The target is a muconolactone Delta-isomerase family protein from Actinomycetes.

Target sequence: MEFLVSISLDLNRVPEGQREALLAAEREAALRLGAEGVIVRMWRVRGEARTVGVWRAESDGDLDAALGRLPLRPWLEVTATALEEHYADPGR

Starting nanobody, numbered sequentially along the chain: QVQLVESGGGLVQPGGSLRLSCAASGSIDSLILMGWYRQAPGEQRESVASMSASGSTKYADSVKGRFTISRDNAKNTVALQMNSLKPEDTAVYYCHAFIEDEIGLREYWGQGTQVTVSS

In silico complex, binder last:
């Protein structure tokens, strides 16, 4: 099951002493989720501290657990929309 | 590479005003956080004001109500309006930014601009 996930970050809300370490850990966690096939695709929204991606999980609960693996999760604003196959999808 | 260039420092009397400006140039994908630190002689560098990409602002308690941070998105510029200046505001002011480029998210510092508040 796939989800369209939008993630935004307000770095002002992250404690100053933790920012570099958390950003490094976030990048590593995102790479692991990609290697596991949980993050299928990911894009940066131009001009924003926001990403949009396709995530694969078996349920809303499994998606929430996967998002919880991101070290910055407490400061992320996340929206997710469940997706279905479309007959006109060139990838089907 | 990104370069931060400050301007607008100088000498001013107590109660006066100054406006600092910082322009970010180079290969910039996203300005995640941009703002100002300051350091007085013999003191540690301290955060003064910052503005995130979402527009949130944060101020040191010592400058709240006197300083205003603003951003010009078209020019990748952040400004600090400093009103009601006090001798205690005397410091070197540094532009600071977290900027995302194609290699990743990096921290950048300007060279600093001197602000002196003296009668």

All structures and outcomes here are computed, with effects judged at the predicted interface rather than measured.

The first round makes F98W in CDR3, and the binder is predicted to be a stronger hit than the starting design. F98 lies against target L11, R19 and L23. Tryptophan keeps these contacts and also reaches E20, so its larger ring probably covers this helical surface more fully. F98W becomes the baseline.

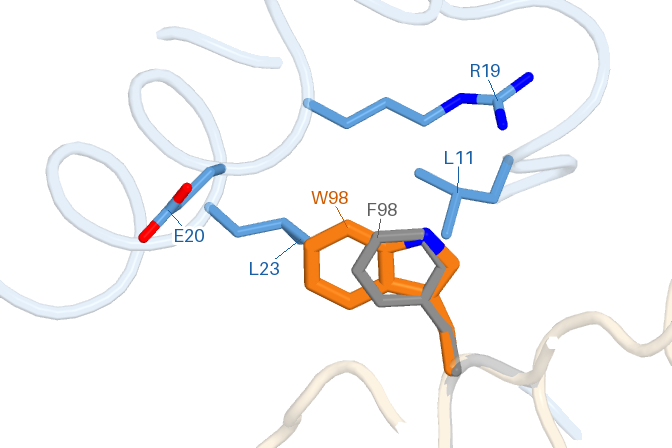
F98W beside target L11, R19, E20 and L23, with the old side chain gray, the new one orange and target residues blue. Here and below, any dashes link polar atoms that lie close in one sampled model; the text counts only contacts that most of the models share.

The binder bearing I103D, also in CDR3, is predicted to perform like the baseline. Both residues hydrogen-bond to target R27 through the backbone, which may be why adding a negative charge makes so little difference. I103 stays.

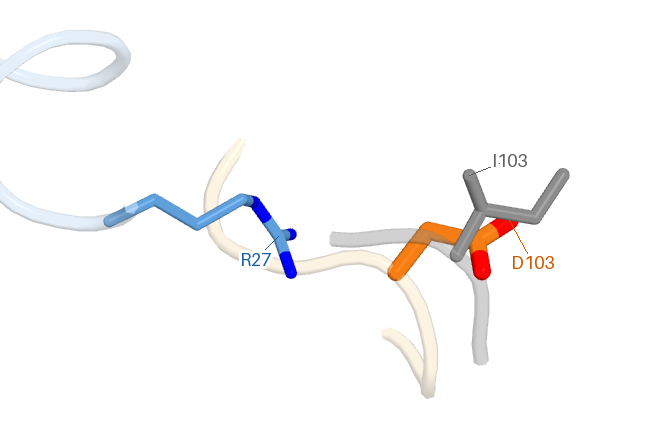
I103D with target R27.

For I103F, the computed result is parity with the baseline. The phenylalanine only grazes target R27 and the backbone bond is lost, while binder S30 gains a hydrogen bond to the backbone of target E48. These may offset each other, or position 103 may simply matter little. The mutation is dropped.

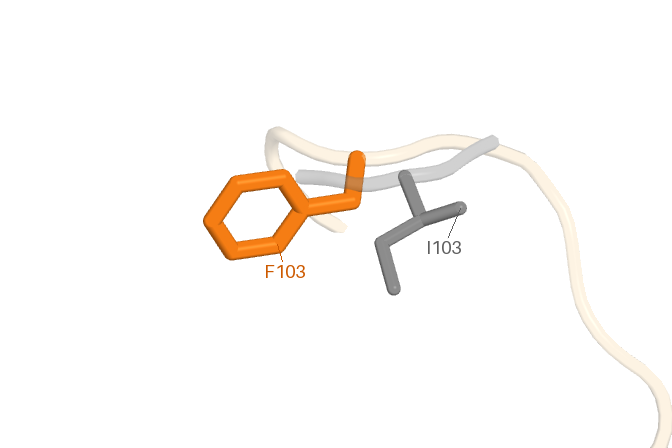
I103F, with no target residue near enough to draw.

With D29V/L33I in CDR1, the binder is a weaker predicted hit, and the baseline stands. Valine gives up the salt bridge from D29 to target R44. L33 rests against target L11 and N12, whereas isoleucine only skims L11, and binder L105 also loses target L23. Either mutation could be responsible.

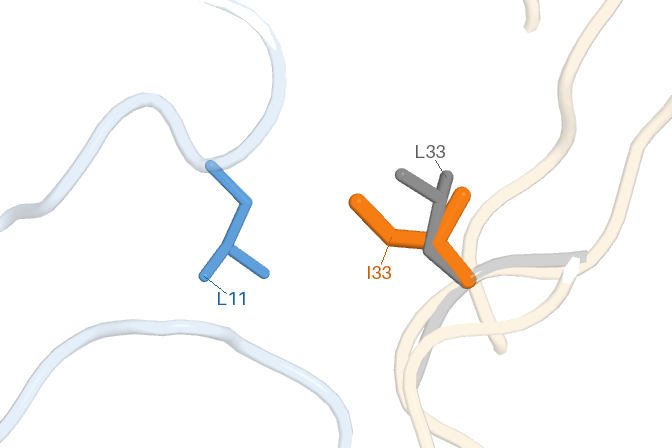
L33I near target L11, with the old binder laid onto the new pose.

The binder carrying E100D in CDR3 performs like the baseline in the model. E100 hardly meets target R44 here, while the shorter aspartate settles against it and forms a salt bridge. The contacts look better, and they do not explain the lack of a gain. E100 is retained.

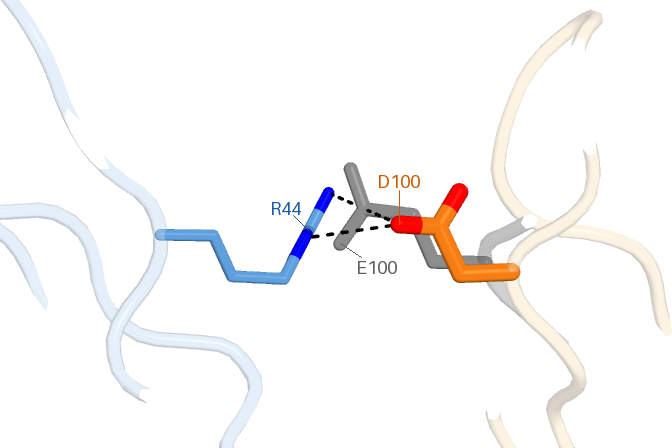
E100D with target R44.

For S50N/S54N in CDR2, predicted binding is level with the baseline. Position 50 still hydrogen-bonds to target N12, now through a backbone contact, and position 54 remains at the fringe of target D10. Modest polar replacements seem tolerated here, though neither is kept.

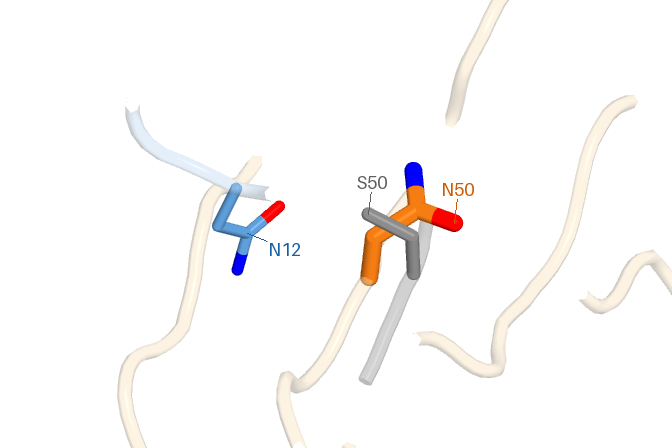
S50N with target N12.

S50L gives a weaker predicted hit than the baseline. Leucine has no hydroxyl to replace the serine's hydrogen bond to target N12 and makes only glancing contact with it. The pose shifts, suggesting that a bulky nonpolar group suits this polar spot poorly. S50 stays.

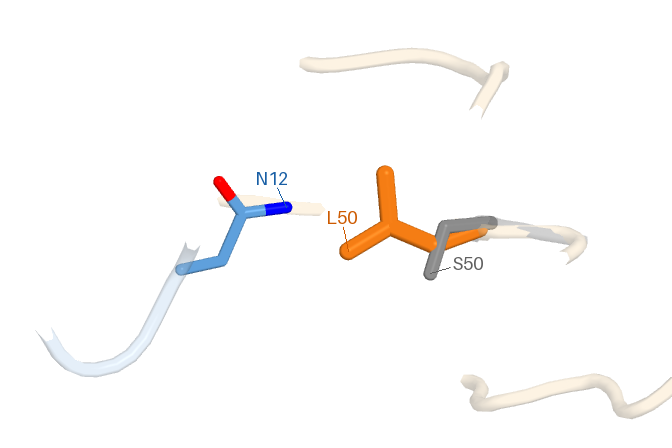
S50L near target N12, with the old binder laid onto the new pose.

The binder bearing E100R/L105K in CDR3 is predicted to underperform the baseline by a wide margin. The model cannot place it reliably, so there are no new contacts to read. E100 sat near target R44 and L105 against target L23, making charge repulsion and lost hydrophobic contact both plausible causes. The pair is discarded.

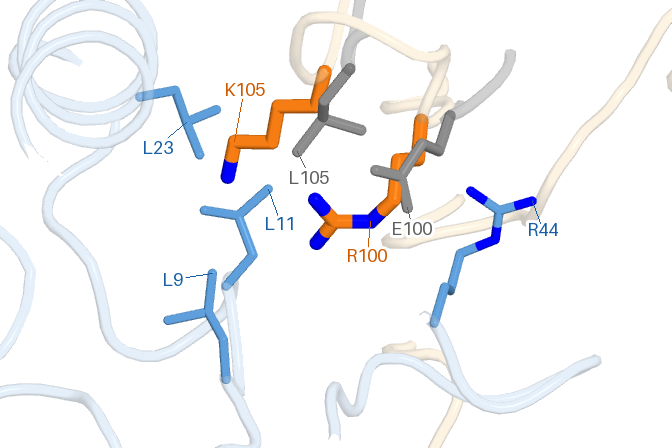
E100R/L105K laid onto the earlier pose, with target L9, L11, L23 and R44.

For S30V in CDR1, the computed result is a gain over the baseline. Serine only brushes target R44 and E48, whereas valine nestles against both and against G47 as well. Its methyl groups probably fit the nonpolar parts of this strand and loop better than a hydroxyl does. S30V joins F98W in the baseline.

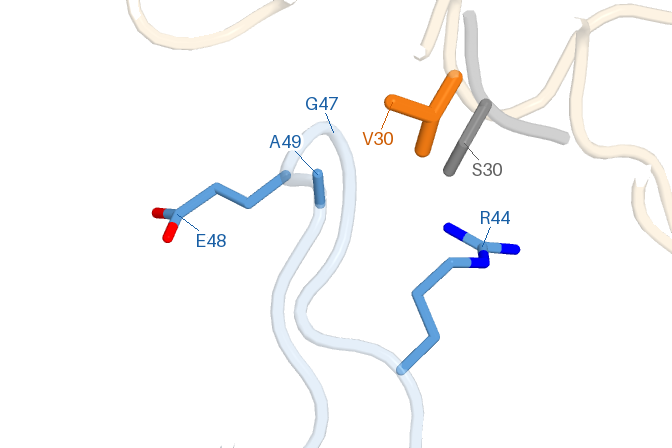
S30V with target R44, G47, E48 and A49.

With S50Y/S52T in CDR2, the binder is a weaker predicted hit. The serines hydrogen-bond to target N12 and D10, respectively. After mutation, Y50 bonds to D10 and leans on N12, while T52 merely grazes target G47. The binder shifts, and although its framework Y37 finds new hydrogen bonds, D29 loses its salt bridge to target R44. Neither mutation is kept.

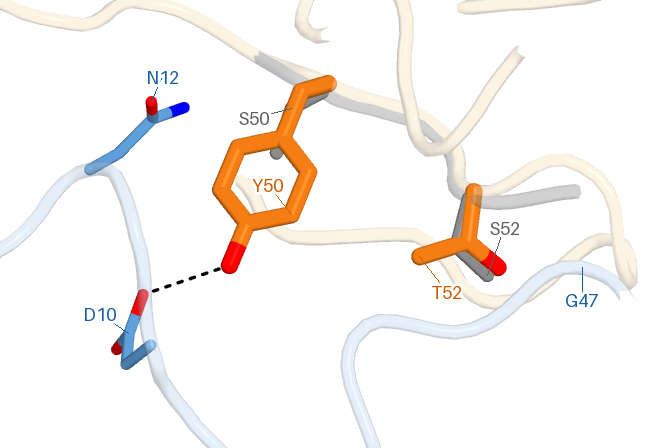
S50Y/S52T with target D10, N12 and G47, the old binder laid onto the new pose.

The binder bearing E100T underperforms the baseline in the prediction. In the current baseline, E100 does form a salt bridge with target R44. Neutral threonine cannot, and binder V30 loses its contact with R44 too. Since aspartate was tolerated earlier, the negative charge appears to matter more than side-chain length. E100 stays.

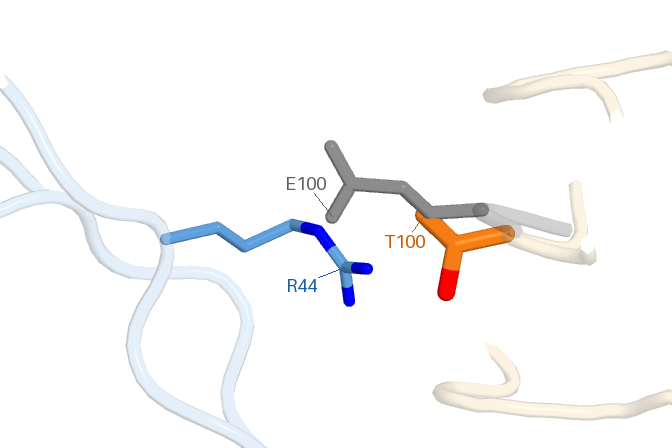
E100T with target R44.

For S56R in CDR2, modelled binding is a loss relative to the baseline. S56 hydrogen-bonds to target D10 and N12, with a backbone bond to N12 as well. Arginine might seem a natural partner for D10, but it makes none of these bonds and ends up just within reach of target E48. The pose moves and binder D29 parts from target R44, suggesting the long side chain does not fit. It is dropped.

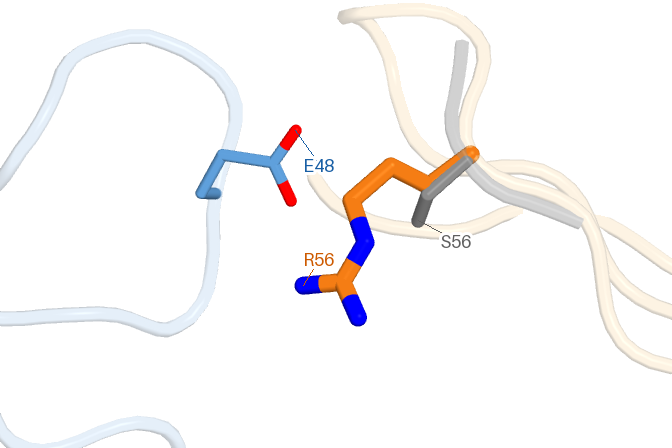
S56R near target E48, with the old binder laid onto the new pose.

S52R/S56T makes the binder a much weaker predicted hit, leaving the baseline unchanged. Neither new residue holds a consistent contact, so their hydrogen bonds to target D10 and N12 are gone. Again the binder shifts and its D29 loses target R44. The mutations cannot be separated, but together they appear to dislodge CDR2.

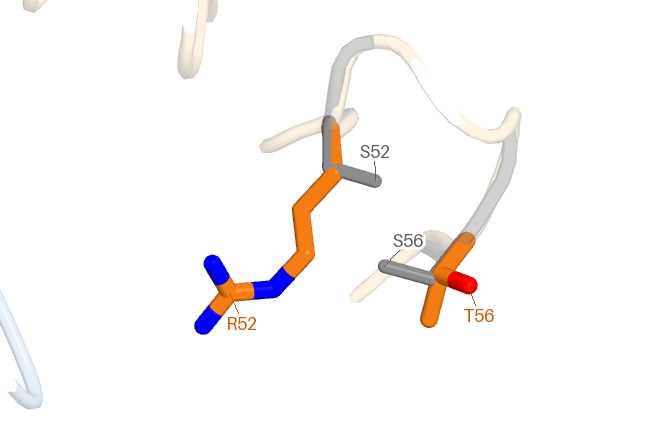
S52R/S56T with the old binder laid onto the new pose and no target residue near enough to draw.

The binder bearing L33A/L105R is predicted to fall far short of the baseline. Alanine loses the leucine's contacts with target L11 and N12, and R105 leaves target L23 for L11 and A49. The pose changes, and the salt bridge from binder D29 to target R44 breaks. Removing both leucines probably strips the hydrophobic center of the interface, and the pair is set aside.

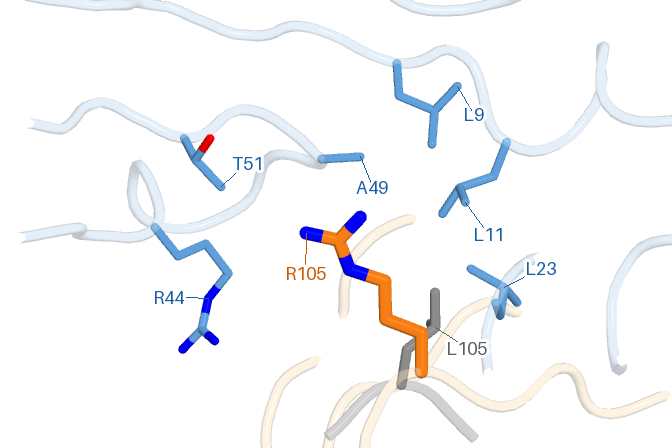
L105R with target L9, L11, L23, R44, A49 and T51.

For S56N, the computed result is a loss relative to the baseline. Asparagine keeps a hydrogen bond to target D10 and the backbone bond to target N12, but lacks the serine's other bond to N12. Even this polar replacement falls short, suggesting that a small hydroxyl has the geometry to bridge both residues. S56 remains.

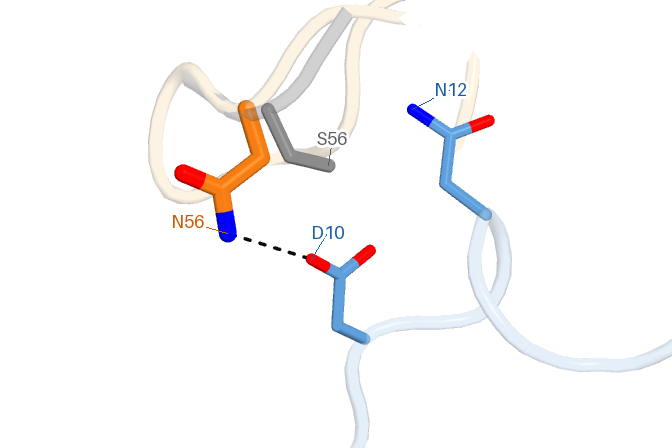
S56N with target D10 and N12.

With I32S/W98M, spanning CDR1 and CDR3, the binder is a far weaker predicted hit. I32 sits against target L11 and A49, which serine scarcely reaches. Methionine touches target L11 and R19 but gives up the tryptophan's contacts with E20 and L23. Both mutations reduce nonpolar bulk around L11, a likely cause, though their shares are unknown. Neither is carried forward.

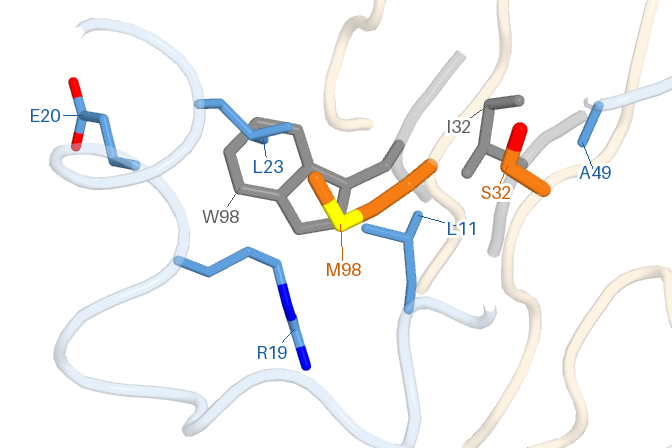
I32S/W98M with target L11, R19, E20, L23 and A49.

The binder bearing L105I/E107Q in CDR3 is predicted to outperform the baseline. Isoleucine keeps the leucine's contact with target L23. E107 has no lasting contact, though it lay near target E20 in the starting design, and neutral glutamine lightly touches E20. Relief of repulsion or a better fit at L23 could explain the gain, since neither mutation is tested alone. Both enter the baseline.

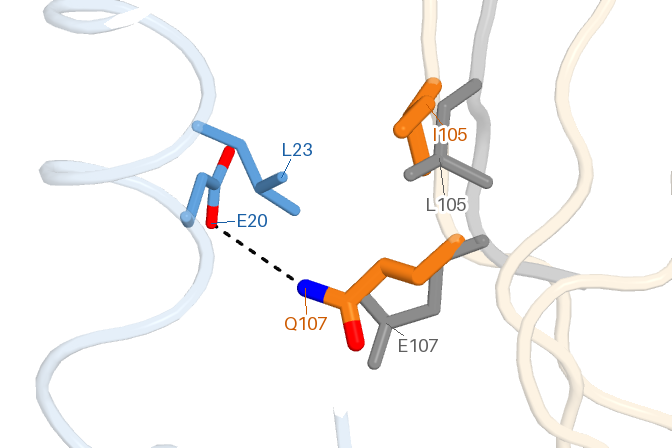
L105I/E107Q with target E20 and L23.

For S52T, predicted binding is a loss relative to the baseline. Both residues make only light contact around target D10 and N12, but with threonine, binder S56 loses a hydrogen bond to N12. The added methyl group may disturb the neighboring polar network, and S52 stays.

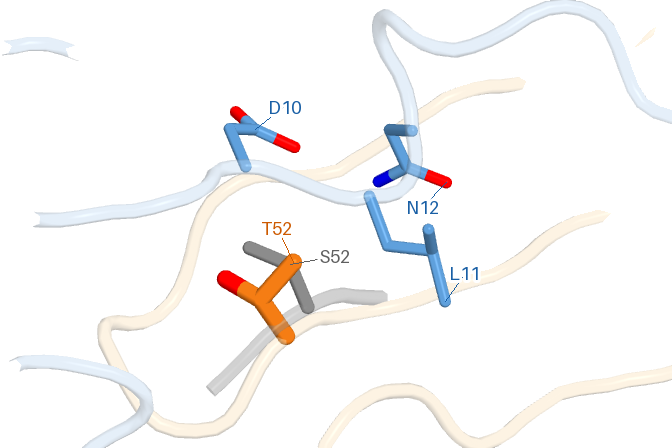
S52T with target D10, L11 and N12.

The best design carries S30V/F98W/L105I/E107Q. It is predicted to bind far better than the starting nanobody, with a confidently modelled interface.

Final sequence: QVQLVESGGGLVQPGGSLRLSCAASGSIDVLILMGWYRQAPGEQRESVASMSASGSTKYADSVKGRFTISRDNAKNTVALQMNSLKPEDTAVYYCHAWIEDEIGIRQYWGQGTQVTVSS

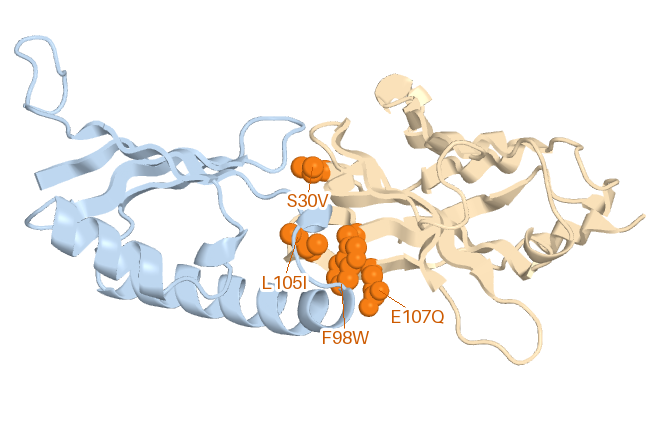
The final complex, with the target pale blue, the binder pale orange and side chains that differ from the start as orange spheres.

The predictions favor a binder that covers target L11 and L23 with nonpolar side chains: a large aromatic at 98 and aliphatic residues at 32, 33 and 105. Beside this patch, they favor valine at binder position 30, against target R44, G47 and E48, and acids at 29 and 100 to pair with R44. Target D10 and N12 are best met by small polar residues in CDR2, with serine preferred at 52 and 56 and serine or possibly asparagine at 50. Framework Y37 and S47 supply hydrogen bonds to target E16. A neutral residue at binder position 107 may help near target E20, while 103 tolerates quite different side chains.

The predictions argue against bulky residues at 50, 52 and 56, removing the acid at 100, and combinations that shrink the hydrophobic residues or replace them with positive charges. New contacts are of doubtful value when they come with a shifted pose that pulls CDR1 away from target R44.